# A Nanobody on the Strands of an Archaeal WYL Domain

The surface covered by this nanobody was a patch of β-strands and neighbouring loops, where aromatic and aliphatic side chains lay beside charged ones. It belonged to our target, a WYL domain-containing protein from Archaea. Every structure and binding outcome here was computed by a predictive model, with nothing measured at the bench.

The target sequence: MVSLTKAEKDKLKEILTKSKDKEAKEIIKKIDNEKKLKYAYYKKDIKAFLRQAFKEKKKVKIRYYSLSSDEIKWRTVSIYQLGSDFIIAYCHLRNEERTFVTDRISQAAILDESYKIPNG

The starting nanobody: QVQLVESGGGLVQAGGSLRLSCAVSGRTFANLLYGWFRQAPGKEREFVAGISYFSGNTYVADSAKGRFTISRDNAKNSVYLQMDSLKPEDTALYYCAALKYWSSDYVRNPSSYDYWGQGTQVTVSS

The predicted pose of the binder on its target:
Amino acid sequence: MVSLTKAEKDKLKEILTKSKDKEAKEIIKKIDNEKKLKYAYYKKDIKAFLRQAFKEKKKVKIRYYSLSSDEIKWRTVSIYQLGSDFIIAYCHLRNEERTFVTDRISQAAILDESYKIPNG
Amino acid sequence: QVQLVESGGGLVQAGGSLRLSCAVSGRTFANLLYGWFRQAPGKEREFVAGISYFSGNTYVADSAKGRFTISRDNAKNSVYLQMDSLKPEDTALYYCAALKYWSSDYVRNPSSYDYWGQGTQVTVSS
């Protein structure tokens, strides 16, 4: 994934502001709304982020090792329940409710998107 | 510890209906995915249907799609299997089961499940 520097974003917005294209304003809004994510890398910080995201009902981006596929992938999840060694969450990568074993999460970042827990 | 007790089995004529119930007891009902499996004489245990707790996502075996519906009542700690348009091939011992750690990769595999009921017999006569 390619990240733009502040200077590149400012230049792109300058170009788009002069455009008469209908989509230019919406692209400028996306550039203005981009946020840098704060990542947790250590187990205690990852657990704290999961607790915070669940309390605030914010989605969380996790880097997760899947034992069944032997792959590491980023997943955006909506946490439904915290456990001591696992969470129950909706996985937006695969559109399914599942468990994630906390020890298999190597990074986490809280997102601005909110969610609601079904039925409660 | 989770305990699962099935009920509702019996003898029914082909084309008929039965509703199986699974009463769940224990401290962690809300943390599990529940499924129904069946085993006919001489065959391996096969997946029938499964349901998640929070979102109520359902998984249904191809052989049961359109005929069987899984549901749950969280207030009663119960899981149900409504079986319609029954065929003699549906004759089997039906088990309720629960899965502690799940994803779609695990739901259909009986070896993944942590807790099992004793089963309730369904017999469909022609």
């Amino acid at each position: 994934m390619v990240s733009l520097t502040k200077a590149e974003k400012d230049k792109l917005k300058e170009i788009l502001t002069k455009s008469k294209d209908k989509e230019a304003k919406e692209i400028i809004k996306k550039i203005d709304n981009e946020k840098k994510l704060k990542y947790a890398y250590y187990k205690k910080d990852i657990k704290a982020f999961l607790r915070q995201a669940f309390k605030e009902k914010k989605k969380v981006k996790i880097r997760y090792y899947s034992l069944s596929s032997d792959e590491i992938k980023w997943r955006t999840v909506s946490i439904y329940q915290l456990g001591s060694d696992f969470i129950i969450a909706y996985c937006h990568l695969r559109n399914e409710e599942r468990t994630f074993v906390t020890d298999r999460i190597s990074q986490a970042a809280i997102l601005d998107e909110s969610y609601k827990i079904p039925n409660g | 510890q989770v305990q699962l007790v099935e009920s509702g089995g019996g003898l029914v004529q082909a084309g008929g209906s039965l509703r199986l119930s699974c009463a769940v007891s224990g401290r962690t009902f809300a943390n599990l995915l529940y499924g129904w499996f069946r085993q006919a004489p001489g065959k391996e245990r096969e997946f029938v249907a499964g349901i998640s707790y929070f979102s109520g996502n359902t998984y249904v075996a191809d052989s049961a799609k359109g005929r069987f519906t899984i549901s749950r009542d969280n207030a009663k700690n119960s899981v149900y299997l409504q079986m319609d348009s029954l065929k003699p091939e549906d004759t089997a011992l039906y088990y309720c089961a629960a899965l502690k750690y799940w994803s779609s990769d695990y739901v259909r595999n009986p070896s993944s499940y942590d807790y099992w009921g004793q089963g309730t017999q369904v017999t469909v006569s022609s």

Let's get our bearings, counting residues sequentially along each chain rather than by an antibody scheme. Of the binder's three recognition loops, CDR1 reached target Gln81, CDR2 gathered around target Glu97, and CDR3 ran along the target strand from Glu96 to Thr99. Each variant was built on, and compared with, the best design so far, which we'll call the template.

## CDR2, CDR1 and target Glu97

The opening mutation, S52T in CDR2, was predicted to be advantageous. Binder Ser52 had hydrogen-bonded to target Glu97 and rested against it, and threonine did both as well. The contacts alone didn't explain the gain, though a branched side chain may have held the hydroxyl more steadily. This variant became the template.

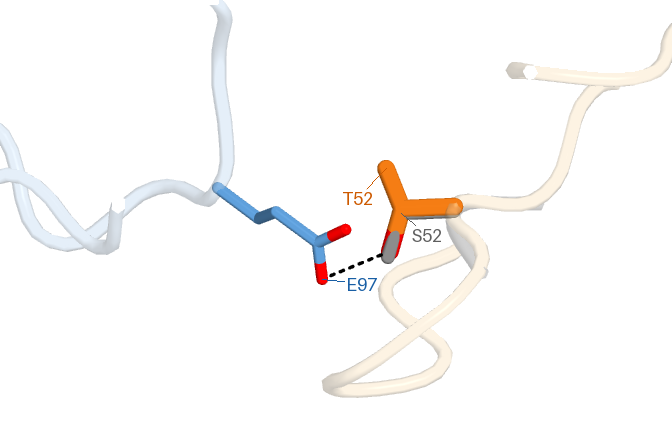
S52T beside target Glu97, with the old side chain in gray, the new one in orange and the target in blue. In every panel, a dashed line is a polar contact in that particular model; a bond that most other predictions lack is treated as absent in the text.

Next door, Y53P was also predicted to be advantageous, and it was carried forward. Binder Tyr53 had only grazed target Glu97 and Asn119, whereas the much smaller proline settled against Glu97. Proline restricts the backbone, so it plausibly favored a loop shape that fitted around the glutamate.

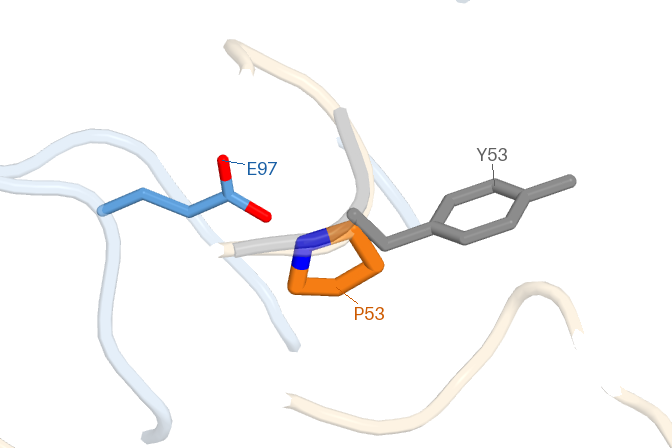
Y53P beside target Glu97.

The pair N31T/S55T, spanning CDR1 and CDR2, was predicted to be advantageous. Binder position 31 exchanged its hydrogen bond and packing with target Gln81 for contact with the hydrophobic Ile88. Binder Thr55 kept serine's side-chain and backbone hydrogen bonds to target Glu97, while adding packing against that residue and Tyr80. Threonine's methyl group could have helped at either site, but neither mutation was tested alone. Both joined the template.

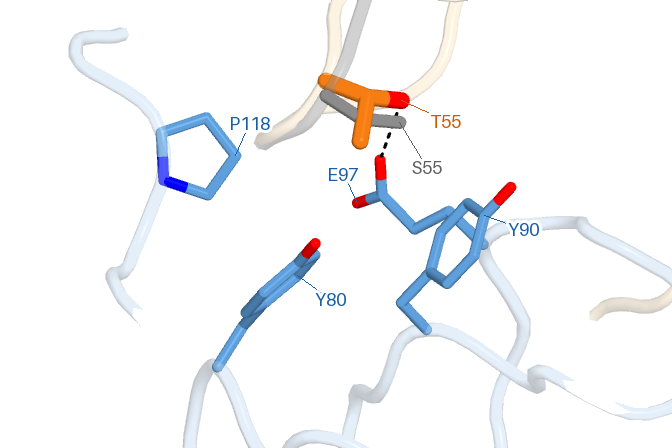
S55T among target Tyr80, Tyr90, Glu97 and Pro118.

## CDR3 and the aromatic contacts

In CDR3, S103N was predicted to be tolerated, with no real change. Like serine, binder Asn103 lay against target Arg98, and its longer amide side chain also hydrogen-bonded to target Ser68. Binder Thr31 picked up contact with target Gln81 too. Extra contacts, you see, didn't guarantee an improvement, and the template kept its serine.

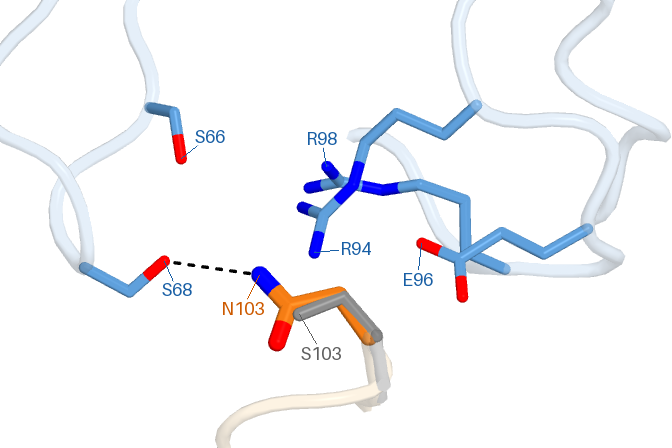
S103N with target Ser66, Ser68, Arg94, Glu96 and Arg98.

F54I/Y101D replaced an aromatic residue in each of CDR2 and CDR3, and was predicted to be severely damaging. Binder position 54 lost target Ile117, while binder Pro53 came away from target Glu97 and binder Thr55 met target Pro118. Binder Asp101 gave up tyrosine's packing against target Phe86 for a hydrogen bond to target Thr99 and a salt bridge to target Arg104. Those polar gains apparently couldn't cover the losses, although this pair alone couldn't apportion the blame. It was dropped.

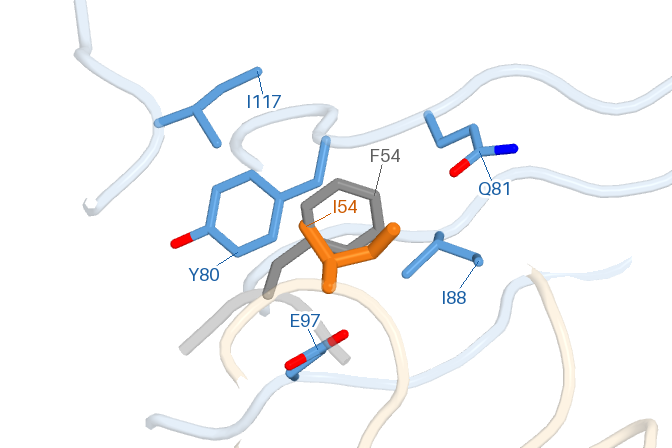
F54I, from the paired mutations, with target Tyr80, Gln81, Ile88, Glu97 and Ile117.

On its own, F54I was predicted to be damaging, though less so than the pair. Isoleucine still touched target Tyr80, Gln81, Ile88 and Glu97, but fell short of Ile117, and binder Pro53 and Thr55 shifted contacts as before. The broad phenyl ring probably spanned this patch in a way that a shorter, branched side chain couldn't. The template retained Phe54.

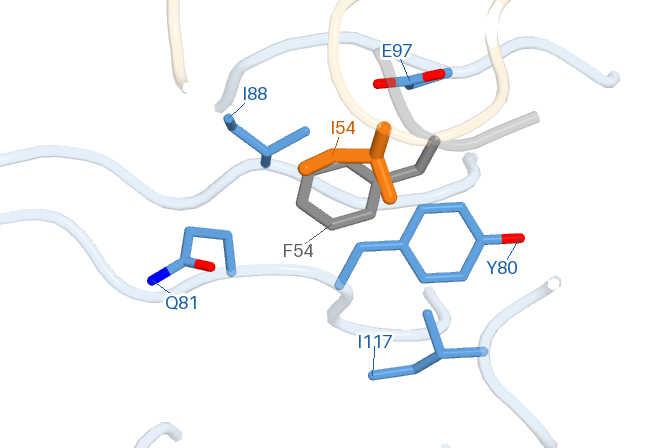
F54I alone, with target Tyr80, Gln81, Ile88, Glu97 and Ile117.

Farther along CDR3, Y106T was predicted to be tolerated. Binder Tyr106 had leaned on target Ser68, which threonine scarcely reached. That contact between a large ring and a small polar loop residue seemed to contribute little, but removing it brought no benefit either, so the template stood.

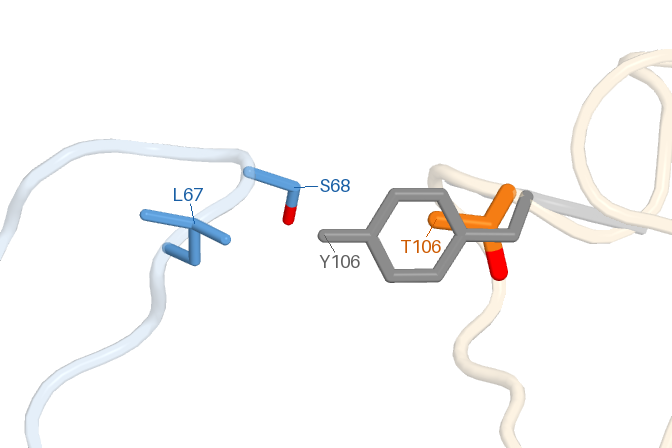
Y106T near target Leu67 and Ser68.

Y101D by itself was predicted to be severely damaging, and was discarded. Here binder Asp101 still touched target Phe86 and added a hydrogen bond to target Thr99, but its neighbours rearranged. Binder Trp102 lost its backbone-to-backbone hydrogen bond with target Thr99, and binder Ser104 lost its backbone bond to target Glu96. Binder Ser103 traded packing against target Arg98 for backbone bonds to Arg98 and Thr99. A small carboxylate, which prefers water, was probably a poor substitute for a ring beside phenylalanine.

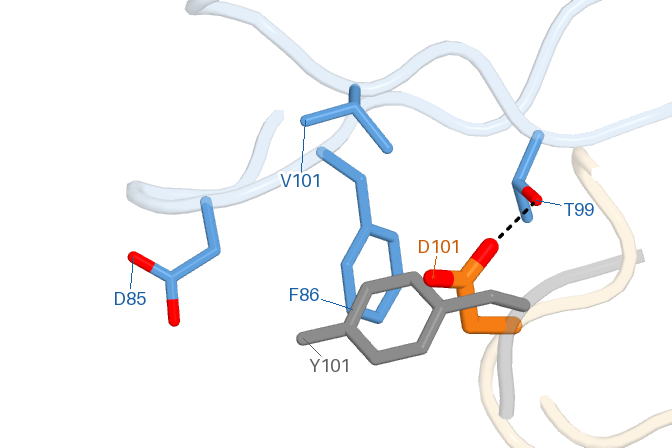
Y101D with target Asp85, Phe86, Thr99 and Val101.

The combination Y101D/S103N was likewise predicted to be severely damaging. Binder Asp101 hydrogen-bonded to target Thr99 but left Phe86. Binder Asn103 stayed against target Arg98 and again bonded to Ser68, while binder Thr31 touched target Gln81. Since S103N had been neutral alone, the aspartate was the likely cause, and neither mutation was kept.

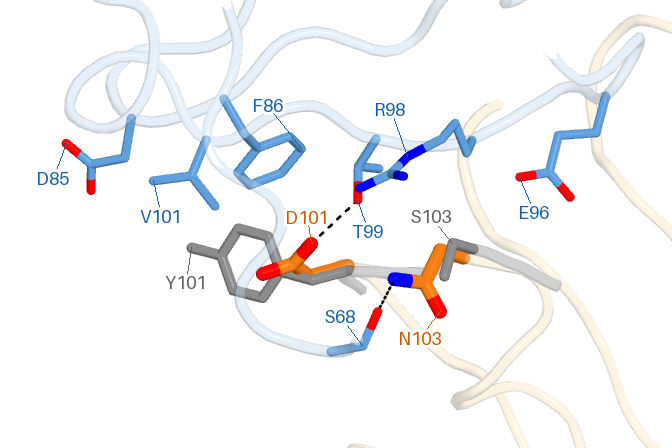
Y101D/S103N amid target Ser68, Asp85, Phe86, Arg98 and Thr99.

At the same positions, Y101G/S103D was predicted to be damaging, though less heavily. Glycine left target Phe86 without its aromatic partner and only brushed Thr99. Binder Asp103 gained a salt bridge to target Arg98 and a hydrogen bond to target Ser68, but binder Ser104 and Asp105 lost their hydrogen bonds to target Glu96 and Ser68, respectively. Either the missing ring or the disturbed bonds could have been responsible. The template was unchanged.

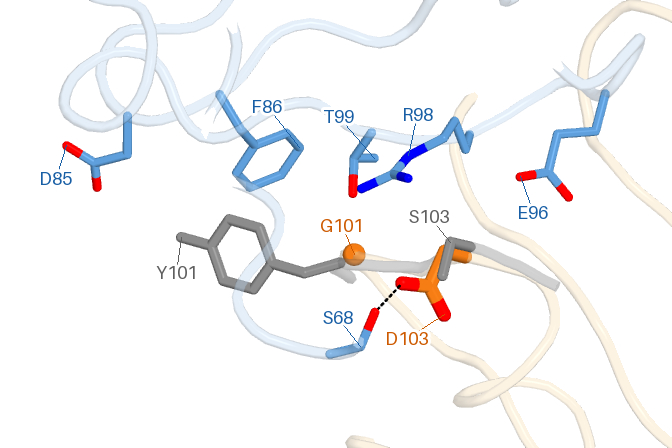
Y101G/S103D amid target Ser68, Phe86, Glu96, Arg98 and Thr99.

## Around target Phe86

L32Y, in CDR1, was predicted to be tolerated. Neither leucine nor tyrosine made lasting contact with the target, which may be why the extra bulk mattered so little. Binder Lys100 did come to rest against target Phe86, but without an overall gain, and the template kept Leu32.

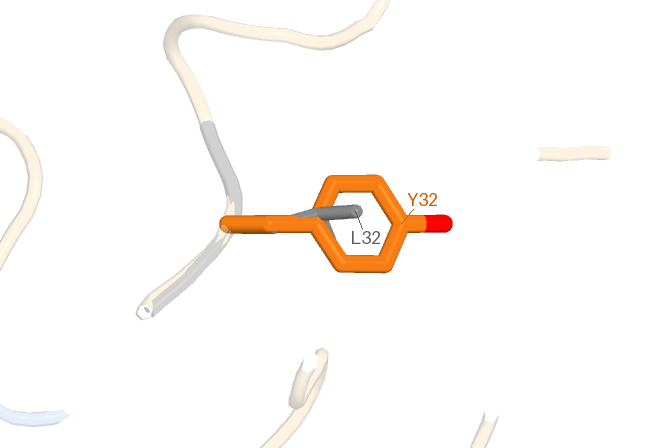
L32Y, with no target residue near enough to be drawn.

Back in CDR3, Y101F was predicted to be tolerated as well. Phenylalanine preserved the packing against target Phe86, and binder Thr31 gained contact with target Gln81. Set beside the aspartate and glycine variants, this suggested that the ring was what counted and the hydroxyl was dispensable. Tyr101 remained in the template.

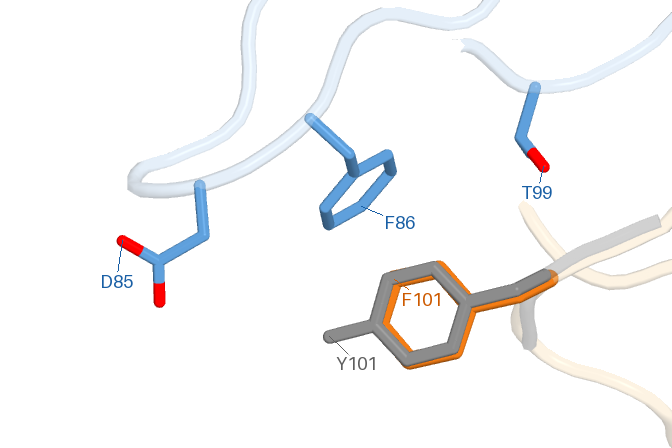
Y101F with target Asp85, Phe86 and Thr99.

## The CDR2 patch and the interface rim

T52I, in CDR2, was predicted to be severely damaging, and was set aside. The variant couldn't be placed reliably on the target, so its new contacts were unknown. Isoleucine is branched like threonine, but it is larger and has no hydroxyl. Because both serine and threonine had hydrogen-bonded to target Glu97, losing that bond was a reasonable explanation, perhaps along with crowding.

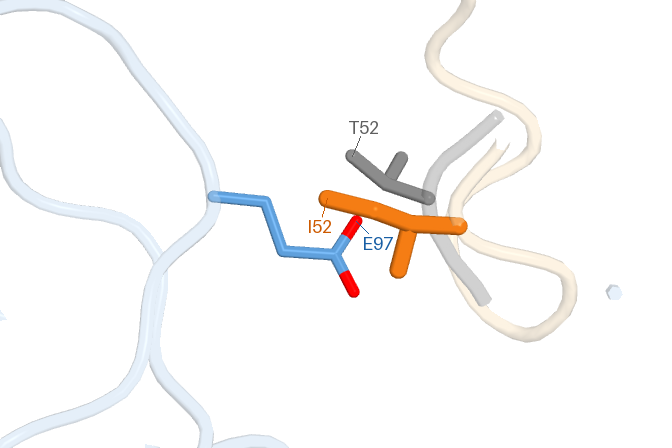
T52I laid onto the template's pose, beside target Glu97.

A30R/K100R put arginines into CDR1 and CDR3 and was predicted to be tolerated. Binder Ala30 had made no stable contact, and arginine there merely skimmed target Pro118. Binder Arg100, like lysine before it, hardly reached target Thr99, while binder Thr31 again met target Gln81. Neither arginine found an acidic partner, and neither was adopted.

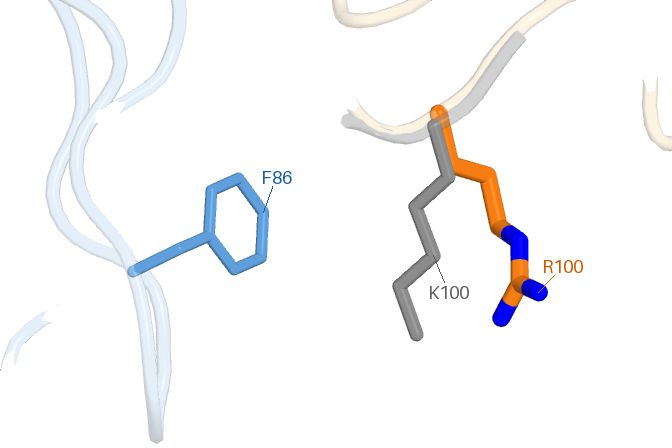
K100R near target Phe86.

In CDR2, F54Y was predicted to be tolerated, leaving the template as it was. Tyrosine kept all of phenylalanine's contacts, including target Ile117, and added a hydrogen bond to target Gln81 with no evident benefit. As at binder position 101, the ring appeared to matter more than the hydroxyl.

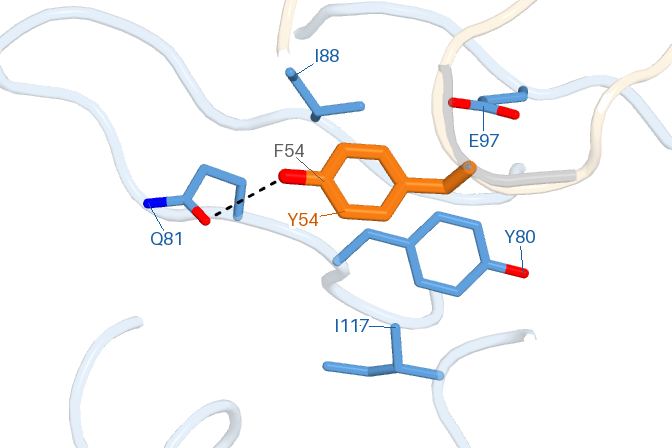
F54Y with target Tyr80, Gln81, Ile88, Glu97 and Ile117.

## The whole interface

The best design carried N31T/S52T/Y53P/S55T. Together these mutations were predicted to be strongly advantageous over the starting nanobody, and the interface was modelled with confidence.

Its sequence: QVQLVESGGGLVQAGGSLRLSCAVSGRTFATLLYGWFRQAPGKEREFVAGITPFTGNTYVADSAKGRFTISRDNAKNSVYLQMDSLKPEDTALYYCAALKYWSSDYVRNPSSYDYWGQGTQVTVSS

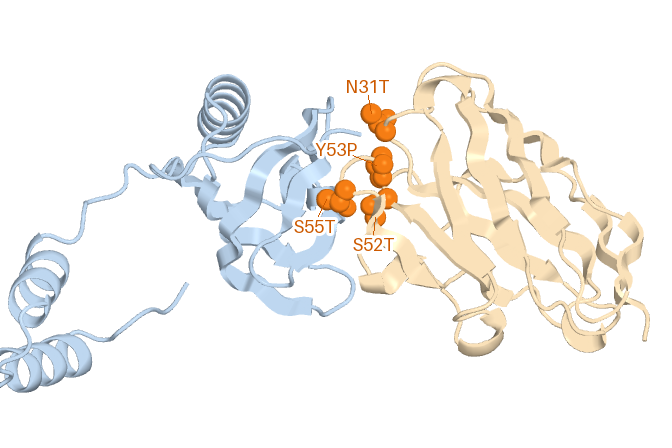
The final complex, with the target in pale blue, the binder in pale orange and the mutated side chains as orange spheres.

So what did this target want? The predictions favored a CDR2 fitted closely around target Glu97, with a small hydroxyl-bearing residue at binder position 52, preferably threonine, and proline at 53. Threonines at binder positions 31 and 55 were favored as a pair. So were aromatic rings, either phenylalanine or tyrosine, at binder position 54, reaching target Tyr80, Ile88 and Ile117, and at binder position 101, against target Phe86. Binder Trp102 packed and hydrogen-bonded along the target strand, and binder Ser104 and Asp105 supplied further hydrogen bonds, though none of these was varied.

Binder positions 30, 32, 100 and 106 accepted the substitutions tried, as 103 accepted asparagine, without predicted gain. The choices to avoid were isoleucine at 52 or 54 and giving up the ring at 101, especially for aspartate, even when new hydrogen bonds or salt bridges appeared in exchange.